# A helical minibinder against an archaeal peroxiredoxin

The starting design is an 84-residue minibinder that sets three helices against a surface made mostly of loops on its target, an archaeal thioredoxin-dependent peroxiredoxin. All structures and binding effects described here are computed, not measured.

Target sequence: MKIGDPAPDFELESNTGEKIKLSDYFRKKKVVLVFYVKDNTPGCTAEMKGIKNYHPKISDKYEVLGINQDSTESHTNFCQRHDLPFKILTDKGKKVATLYHATGILGMYTKRITYLIGLDGRIENVIDSMRASSHIEFVESLADS

Starting design: SLEAVFKRMYFRALRELGGDKKAAEDAIIELQDRHPVAVAKKTKGVKSEREKDRIEMSIAKEYEPNPLAQIAKLREAERRKAAQ

Backbone model:
């Protein structure tokens, strides 16, 4: 996906059991859509905890949504274990990851990629890096603006 | 590219695991998760994105000849650190 592209709409279950539709945020909040590989791994845990540290400074203007193919039960446990303040969406079968070109080698897993989706529903930024620090630094930059 | 290196590691792991696709996938997912942690340690204080990219590739190439052995090595180092 490229800057300026319309973000594909979706509706997915969150860790709270709520159904979250992306287009419900349009004209209300920008969305930081965080694709990541797997719940509870050291690297993904470090990424999400790092984003958590900046969340209070951005949550009034930005909705942070994590997303991968793990179960809703896994997301609930992951959020509870680390007191993550944002919702994590269940992308069964990586359907949404596929729409966003956020699948890894041979489509076998969700890759680490973050999209900023603007109020008009278009992609404003793309962070495509295996380094968790790059994604945390991006969220930090939103807090500093 | 970094993705190409991890793709080659997947096929090496697949061959070594007797064609077990799930086990090979899990191994590469684990390496991809551990790789940024190793990169973060070696890039402490590094400001140049180009230098970070070079270190990132170098570590991935260190894993490539024997990815399963690297997983075992990284797990053992984690166990020792947790025991301290």
């Amino acid at each position: 996906m490229k800057i300026g592209d319309p973000a594909p709409d979706f509706e997915l279950e969150s860790n709270t059991g709520e159904k979250i539709k992306l287009s419900d945020y349009f004209r209300k909040k920008k969305v930081v859509l965080v694709f990541y590989v797997k719940d509870n791994t050291p690297g993904c845990t470090a990424e999400m905890k790092g984003i958590k540290n900046y969340h209070p400074k951005i949550s009034d203007k930005y909705e942070v949504l994590g997303i991968n193919q793990d179960s809703t039960e896994s997301h609930t446990n992951f959020c509870q274990r680390h007191d993550l303040p944002f919702k994590i969406l269940t992308d069964k079968g990586k359907k949404v990851a596929t729409l966003y070109h956020a699948t890894g080698i041979l489509g076998m897993y969700t890759k680490r990629i973050t999209y900023l989706i603007g109020l008009d529903g278009r992609i404003e930024n793309v962070i495509d890096s295996m380094r968790a620090s790059s994604h945390i630094e991006f969220v930090e930059s939103l807090a500093d603006s | 590219s970094l993705e190409a290196v991890f793709k080659r590691m997947y096929f090496r792991a697949l061959r070594e695991l007797g064609g077990d696709k799930k086990a090979a996938e899990d191994a590469i997912i684990e390496l991809q998760d551990r790789h940024p942690v190793a990169v973060a340690k070696k890039t402490k204080g590094v400001k140049s994105e180009r230098e970070k990219d070079r270190i990132e590739m170098s570590i991935a190439k260190e894993y490539e000849p024997n990815p399963l052995a690297q997983i075992a090595k990284l797990r053992e180092a984690e166990r020792r650190k947790a025991a301290q």

Binder helix 1 lies against the target's hydrophobic Ile105, Leu106, Met108 and Met130. Helix 2 crosses target Tyr109 and brings binder Asp33 to the target stretch from Thr41 to Cys44. Helix 3 presents acidic side chains to target Arg131. Each step is made on the working design, meaning the best one so far, and is judged against it.

## The hydrophobic contacts of helices 1 and 2

What follows from Q32I, when binder Gln32 in helix 2 hydrogen-bonds to target Tyr109 and rests against both that residue and Met130?

Result: Predicted affinity rises, and Q32I enters the working design. Ile32 stays against Tyr109 without the hydrogen bond. Binder Ile29 and Val37 gain contacts with target Met108 and Pro42 respectively, while binder Tyr10 and Phe11 leave target Leu106. A nonpolar side chain may suit the tyrosine ring better than an amide does.

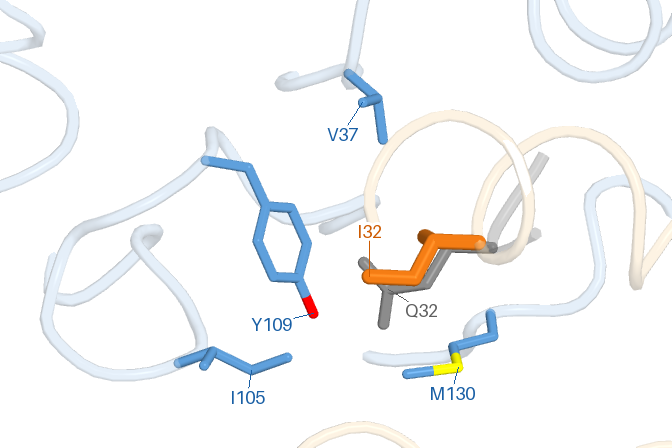
Q32I beside target Tyr109 and Met130, with the old side chain in gray, the new one in orange and target residues in blue. Here and below, any dashes link polar atoms that lie close in one sampled model; the description keeps to bonds found in a majority of the models.

How does E3L fare in helix 1, where binder Glu3 only grazes target Gly104, Ile105 and Lys111?

Result: Predicted affinity is about the same, so Glu3 stays. Leu3 does settle against target Ile105, but this contact seems to offer no net advantage.

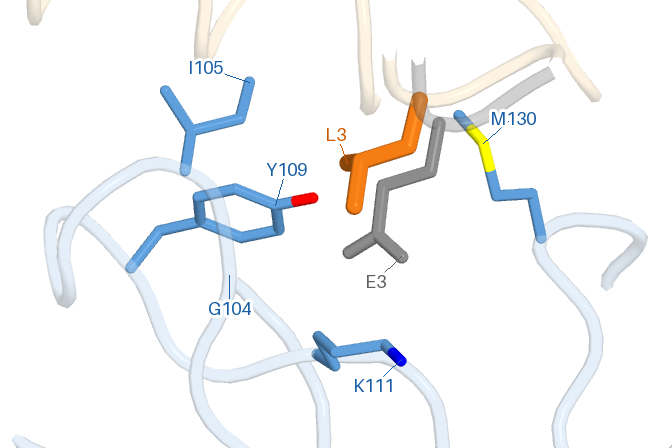
E3L near target Gly104, Ile105 and Lys111.

What does L2V+E25L+I32E do? Binder Leu2 touches target Met130, Glu25 touches target Met108, and Ile32 touches target Tyr109.

Result: The variant is predicted to bind far more weakly and is set aside. No reliable bound arrangement emerges, so there are no new contacts to read. A charge against the Tyr109 ring is a plausible cost, but its effect cannot be separated from those of the other changes.

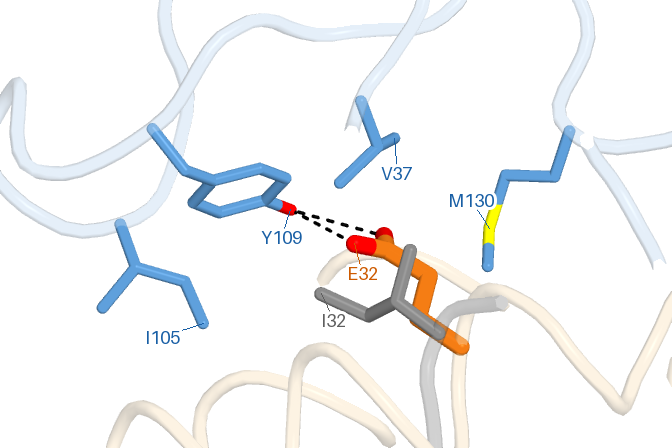
I32E with target Val37, Ile105, Tyr109 and Met130.

## Around target Met130 and Arg131

Binder Glu56, in helix 3, lies along target Arg131 and forms a salt bridge with it. What happens with E56H?

Result: Predicted affinity falls sharply, and Glu56 is kept. His56 hardly reaches the arginine, and binder Ile29, Val37 and Val39 lose their contacts with target Met108, Pro42 and Arg131 respectively. Histidine is mostly neutral and a poor substitute in a salt bridge. The wider losses suggest that this bridge also helps seat helix 2.

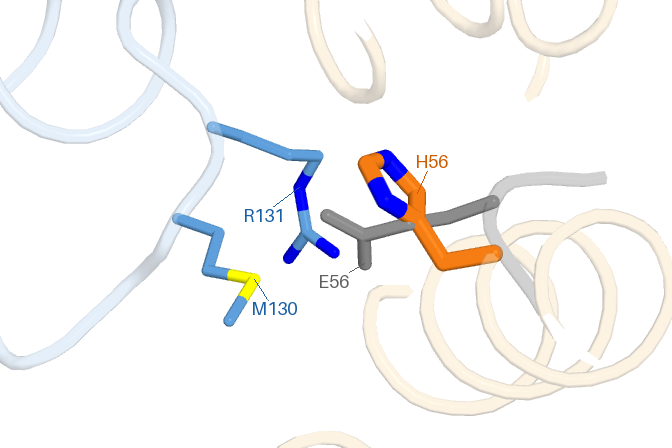
E56H beside target Met130 and Arg131.

What is the effect of F6I, which replaces the helix 1 ring that rests on target Met130?

Result: Predicted affinity is lower, so Phe6 remains. Ile6 touches target Ile105 as well as Met130, and binder Tyr10 regains target Leu106, while binder Ile29 loses target Met108. These contacts do not clearly explain the loss, though a flat aromatic ring may fit the methionine better than a branched chain.

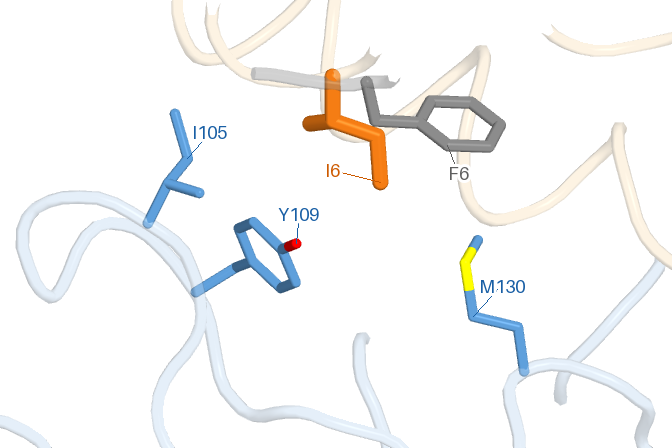
F6I among target Ile105, Tyr109 and Met130.

In the working design, Pro36 of helix 2 only brushes target Arg112, Met130, Arg131 and Ala132. What does P36Y bring?

Result: Predicted affinity hardly moves, and the change is not kept. Tyr36 lies against target Met130 and Arg131, but binder Leu2 and Phe6 lose Met130, and binder Ile29 loses target Met108. The large ring appears to trade one set of contacts for another.

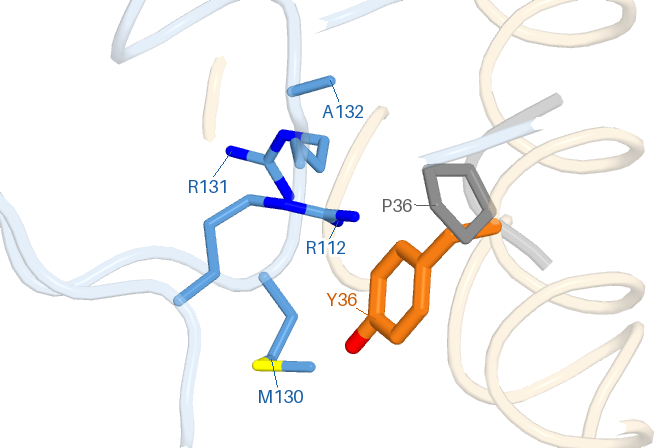
P36Y with target Arg112, Met130, Arg131 and Ala132.

Binder Glu49, in helix 3, forms a salt bridge with target Arg131 while sitting near the like charge of target Glu137. How does E49Q compare?

Result: The variant is predicted to bind about as tightly, and Glu49 stays. Gln49 hydrogen-bonds to Arg131. Removing the charge probably gives up an attraction and a repulsion that roughly cancel.

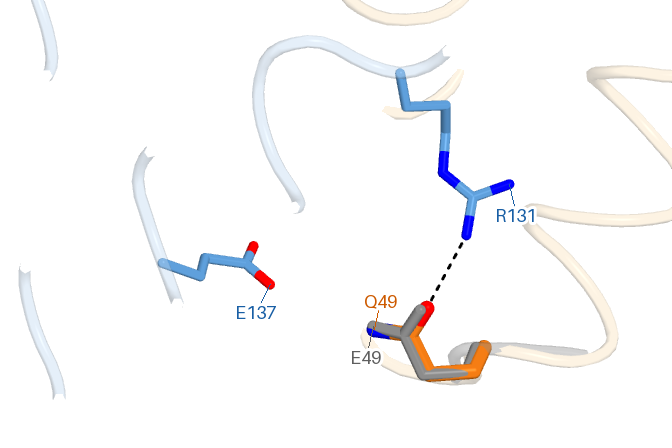
E49Q beside target Arg131 and Glu137.

What comes of L2I, which shifts the branch point of a helix 1 side chain touching target Met130?

Result: Predicted affinity is essentially unchanged, so Leu2 is retained. Ile2 touches the same methionine, suggesting that either hydrophobic shape serves.

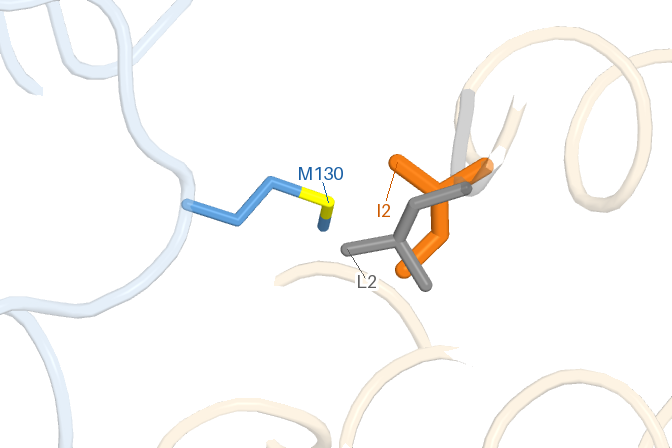
L2I next to target Met130.

## Helix 2 and its neighbours near target Arg112 and Met108

What happens when P36D puts an acid in place of binder Pro36, with its faint contacts to target Arg112 and the loop from Met130 to Ala132?

Result: The variant is predicted to bind more tightly, and P36D joins Q32I in the working design. Asp36 forms a salt bridge with target Arg112 and a hydrogen bond to the backbone of Ala132. Binder Phe11 regains target Leu106, while binder Ile29 loses target Met108. The short acid probably helps by reaching polar partners without displacing helix 1 from Met130, as tyrosine does.

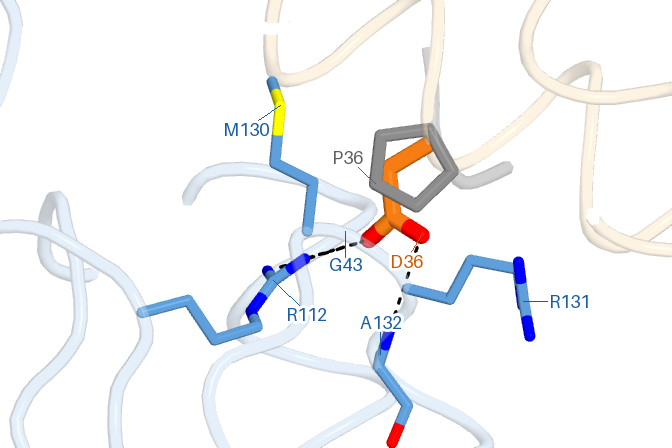
P36D near target Arg112, Arg131 and Ala132.

How does L2R+D36S+V39I fare? Binder Leu2 touches target Met130, Asp36 holds target Arg112 and Ala132, and Val39 in helix 2 leans on target Arg131.

Result: Predicted affinity decreases greatly, and none of the changes is kept. Arg2 and Ile39 retain the old partners, while Ser36 makes only a hydrogen bond to Arg112, which now pairs with binder Asp33. In helix 1, Glu3 loses a salt bridge to target Lys111, Lys7 leaves target Ile105, and Phe11 leaves target Leu106. Binder Lys52 also sits near the like charge of Arg131. A more positive binder may suit this basic surface poorly, though no single change can be blamed.

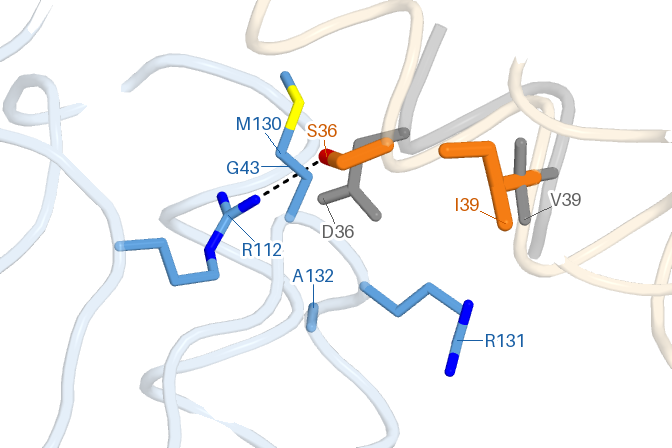
D36S and V39I with target Arg112, Met130, Arg131 and Ala132.

What about F11Y+E25S+E49M? Binder Phe11 rests on target Leu106, Glu25 rests on target Met108, and Glu49 pairs with target Arg131.

Result: Predicted affinity is much lower, and the working design stands. Ser25 still touches Met108, but Tyr11 and Met49 are nearly out of contact with their partners, and binder Lys52 comes away from Arg131. Since glutamine is tolerated at position 49, any cost there may come from losing the polar link altogether. The weakened Leu106 contact could matter as well.

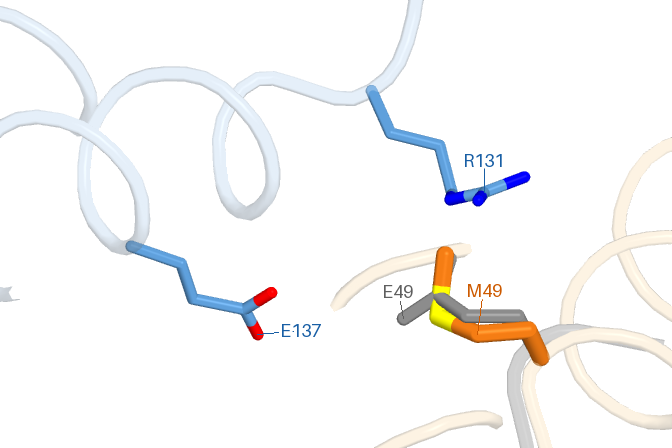
E49M beside target Arg131 and Glu137.

What does E25K+D36A+K42A do along helix 2? Binder Glu25 touches target Met108, Asp36 bonds to target Arg112 and Ala132, and Lys42 has no lasting contact with the target.

Result: Predicted affinity increases, and all three changes are carried forward with Q32I. Lys25 stays against Met108 and adds a hydrogen bond to its backbone, despite the nearby positive charge of target Lys94. Ala36 scarcely meets the target, and Ala42 remains out of contact. The new hydrogen bond may help, and removing Lys42 may offset some of the added positive charge, but neither is tested alone. The salt bridge at position 36 is evidently dispensable in this combination.

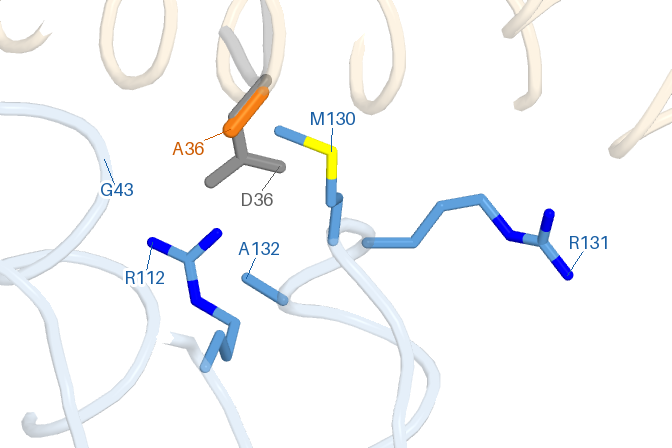
D36A near target Arg112, Met130 and Ala132.

## Across the breadth of the interface

Binder Lys25 now holds the backbone of target Met108, Val37 touches target Pro42, and Glu56 pairs with target Arg131. What follows from K25M+V37A+E56T?

Result: This variant is predicted to bind much more weakly and is dropped. Met25 lies against target Ile105 and Met108 but makes no hydrogen bond, Ala37 loses Pro42, and Thr56 only skims Arg131, with binder Lys52 close to that like charge. The loss of Glu56 is a likely contributor, given E56H, although the other changes also remove interactions.

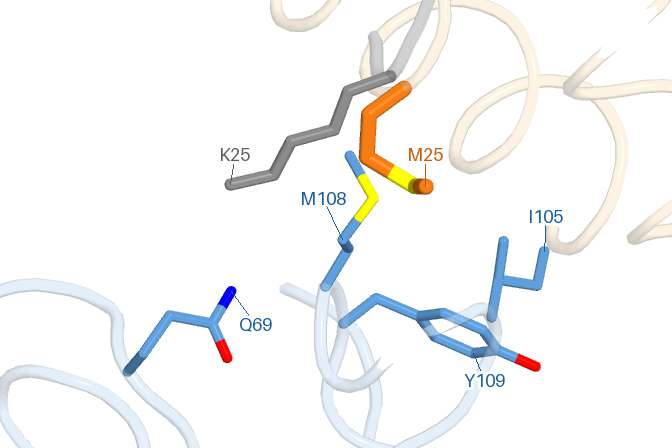
K25M with target Ile105, Met108 and Tyr109.

How does Y10E+E49D+E56K compare? Binder Tyr10 in helix 1 covers target Ile105 and Met108, while Glu49 and Glu56 both form salt bridges with target Arg131.

Result: Predicted affinity falls steeply, and the changes are discarded. The binder cannot be placed on the target with any confidence, so an explanation rests on chemistry alone. An acid facing hydrophobic residues and a lysine facing an arginine could both be costly.

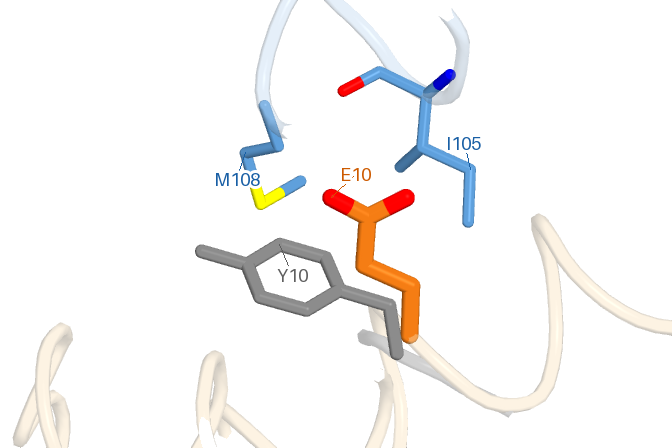
Y10E near target Ile105 and Met108, with the variant laid onto the earlier design's pose.

## The target's Thr41 to Cys44 stretch, and Arg131 again

Binder Asp33 in helix 2 touches target Pro42 and hydrogen-bonds to Thr41 and to the backbone of Gly43 and Cys44. What is the effect of lengthening it with D33E?

Result: Predicted affinity decreases, so Asp33 stays. Glu33 keeps those hydrogen bonds and adds contacts, including one with target Val37 and a salt bridge to target Arg112, while binder Glu3 loses its bridge to target Lys111. The local contacts do not explain the decline. Perhaps fitting a longer side chain into the same site strains it or shifts the binder.

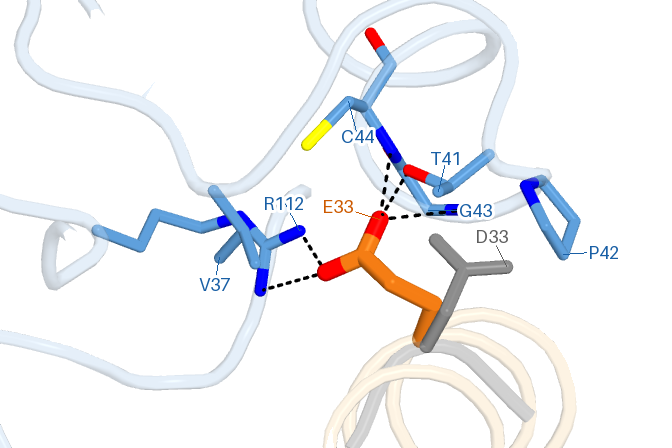
D33E with target Thr41, Pro42, Gly43, Cys44 and Arg112.

What happens with F6W+I32V+D33I? Binder Phe6 rests on target Met130, Ile32 now touches target Tyr109 and Met130, and Asp33 makes the hydrogen bonds just described.

Result: The variant is predicted to bind more weakly and is not adopted. Trp6 meets target Ile105 instead of Met130, Val32 keeps only Tyr109, and Ile33 touches target Val37 and Thr41 without hydrogen bonds. Other contacts rearrange, with binder Glu3 moving from target Lys111 to Tyr109. Backbone amides at the start of a helix, as at Gly43 and Cys44, favor an acceptor, so losing the aspartate may hurt, as may uncovering Met130.

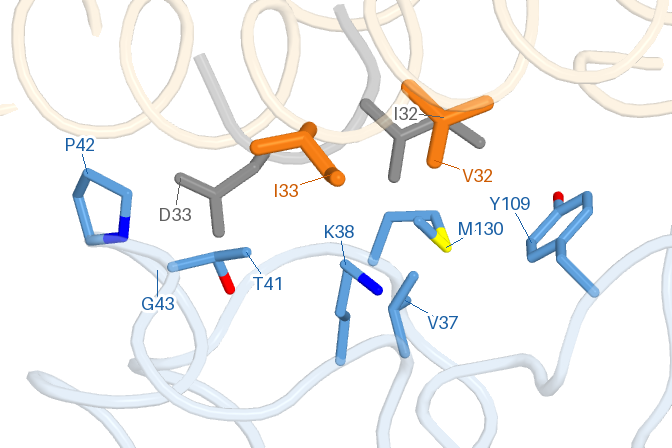
D33I and I32V with target Val37, Thr41, Tyr109 and Met130.

Binder Asp53, in helix 3, forms a salt bridge with target Arg131. What does D53E do?

Result: Predicted affinity stays about level, and Asp53 is kept. Glu53 has little contact with the arginine, which suggests that this bridge matters less than the one from Glu56.

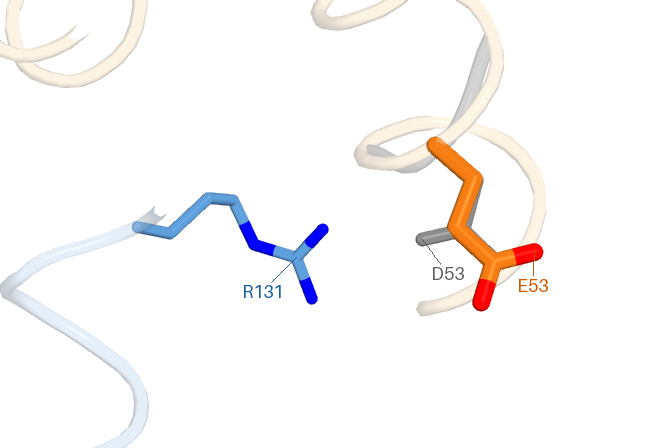
D53E beside target Arg131.

## The whole interface

The best design overall carries E25K+Q32I+P36A+K42A relative to the start. It is predicted to bind far more tightly than the starting design, and its interface is modelled with confidence.

Final design: SLEAVFKRMYFRALRELGGDKKAAKDAIIELIDRHAVAVAKATKGVKSEREKDRIEMSIAKEYEPNPLAQIAKLREAERRKAAQ

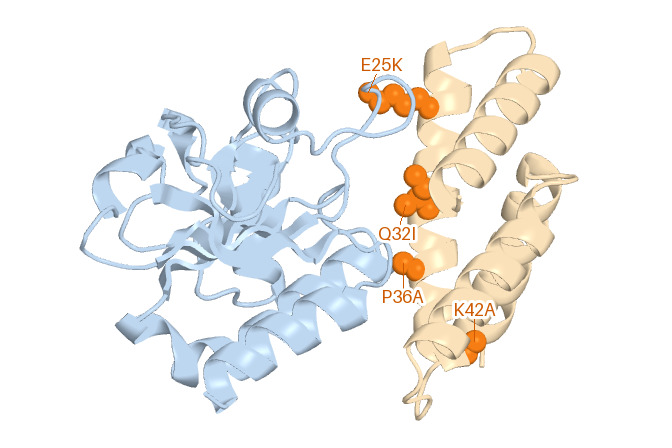
The final complex, with the target in pale blue, the binder in pale orange and the side chains that differ from the start as orange spheres.

The predictions favor a binder that covers the target's hydrophobic loop residues with nonpolar side chains. The clearest cases are isoleucine at binder position 32, against target Tyr109, and phenylalanine at position 6, against target Met130. Position 2 accepts leucine or isoleucine. Binder Tyr10 and Phe11 cover target Ile105, Leu106 and Met108, though neither is changed alone.

Among the polar contacts, the predictions favor glutamate at binder position 56, paired with target Arg131, and the short aspartate at position 33, against the backbone of target Gly43 and Cys44. Position 49 tolerates glutamine and position 53 glutamate. Aspartate improves on proline at position 36, yet the best design has alanine there, together with Ala42 and a Lys25 that reaches the backbone of target Met108. Those three are supported only as a set.

The predictions argue against replacing Glu56, lengthening Asp33 or exchanging the Phe6 ring for isoleucine. Less directly, the combined changes warn against charges at binder positions 2, 10 and 32, which face hydrophobic parts of the target. Extra contacts alone are a poor guide, since several changes add them without raising predicted affinity.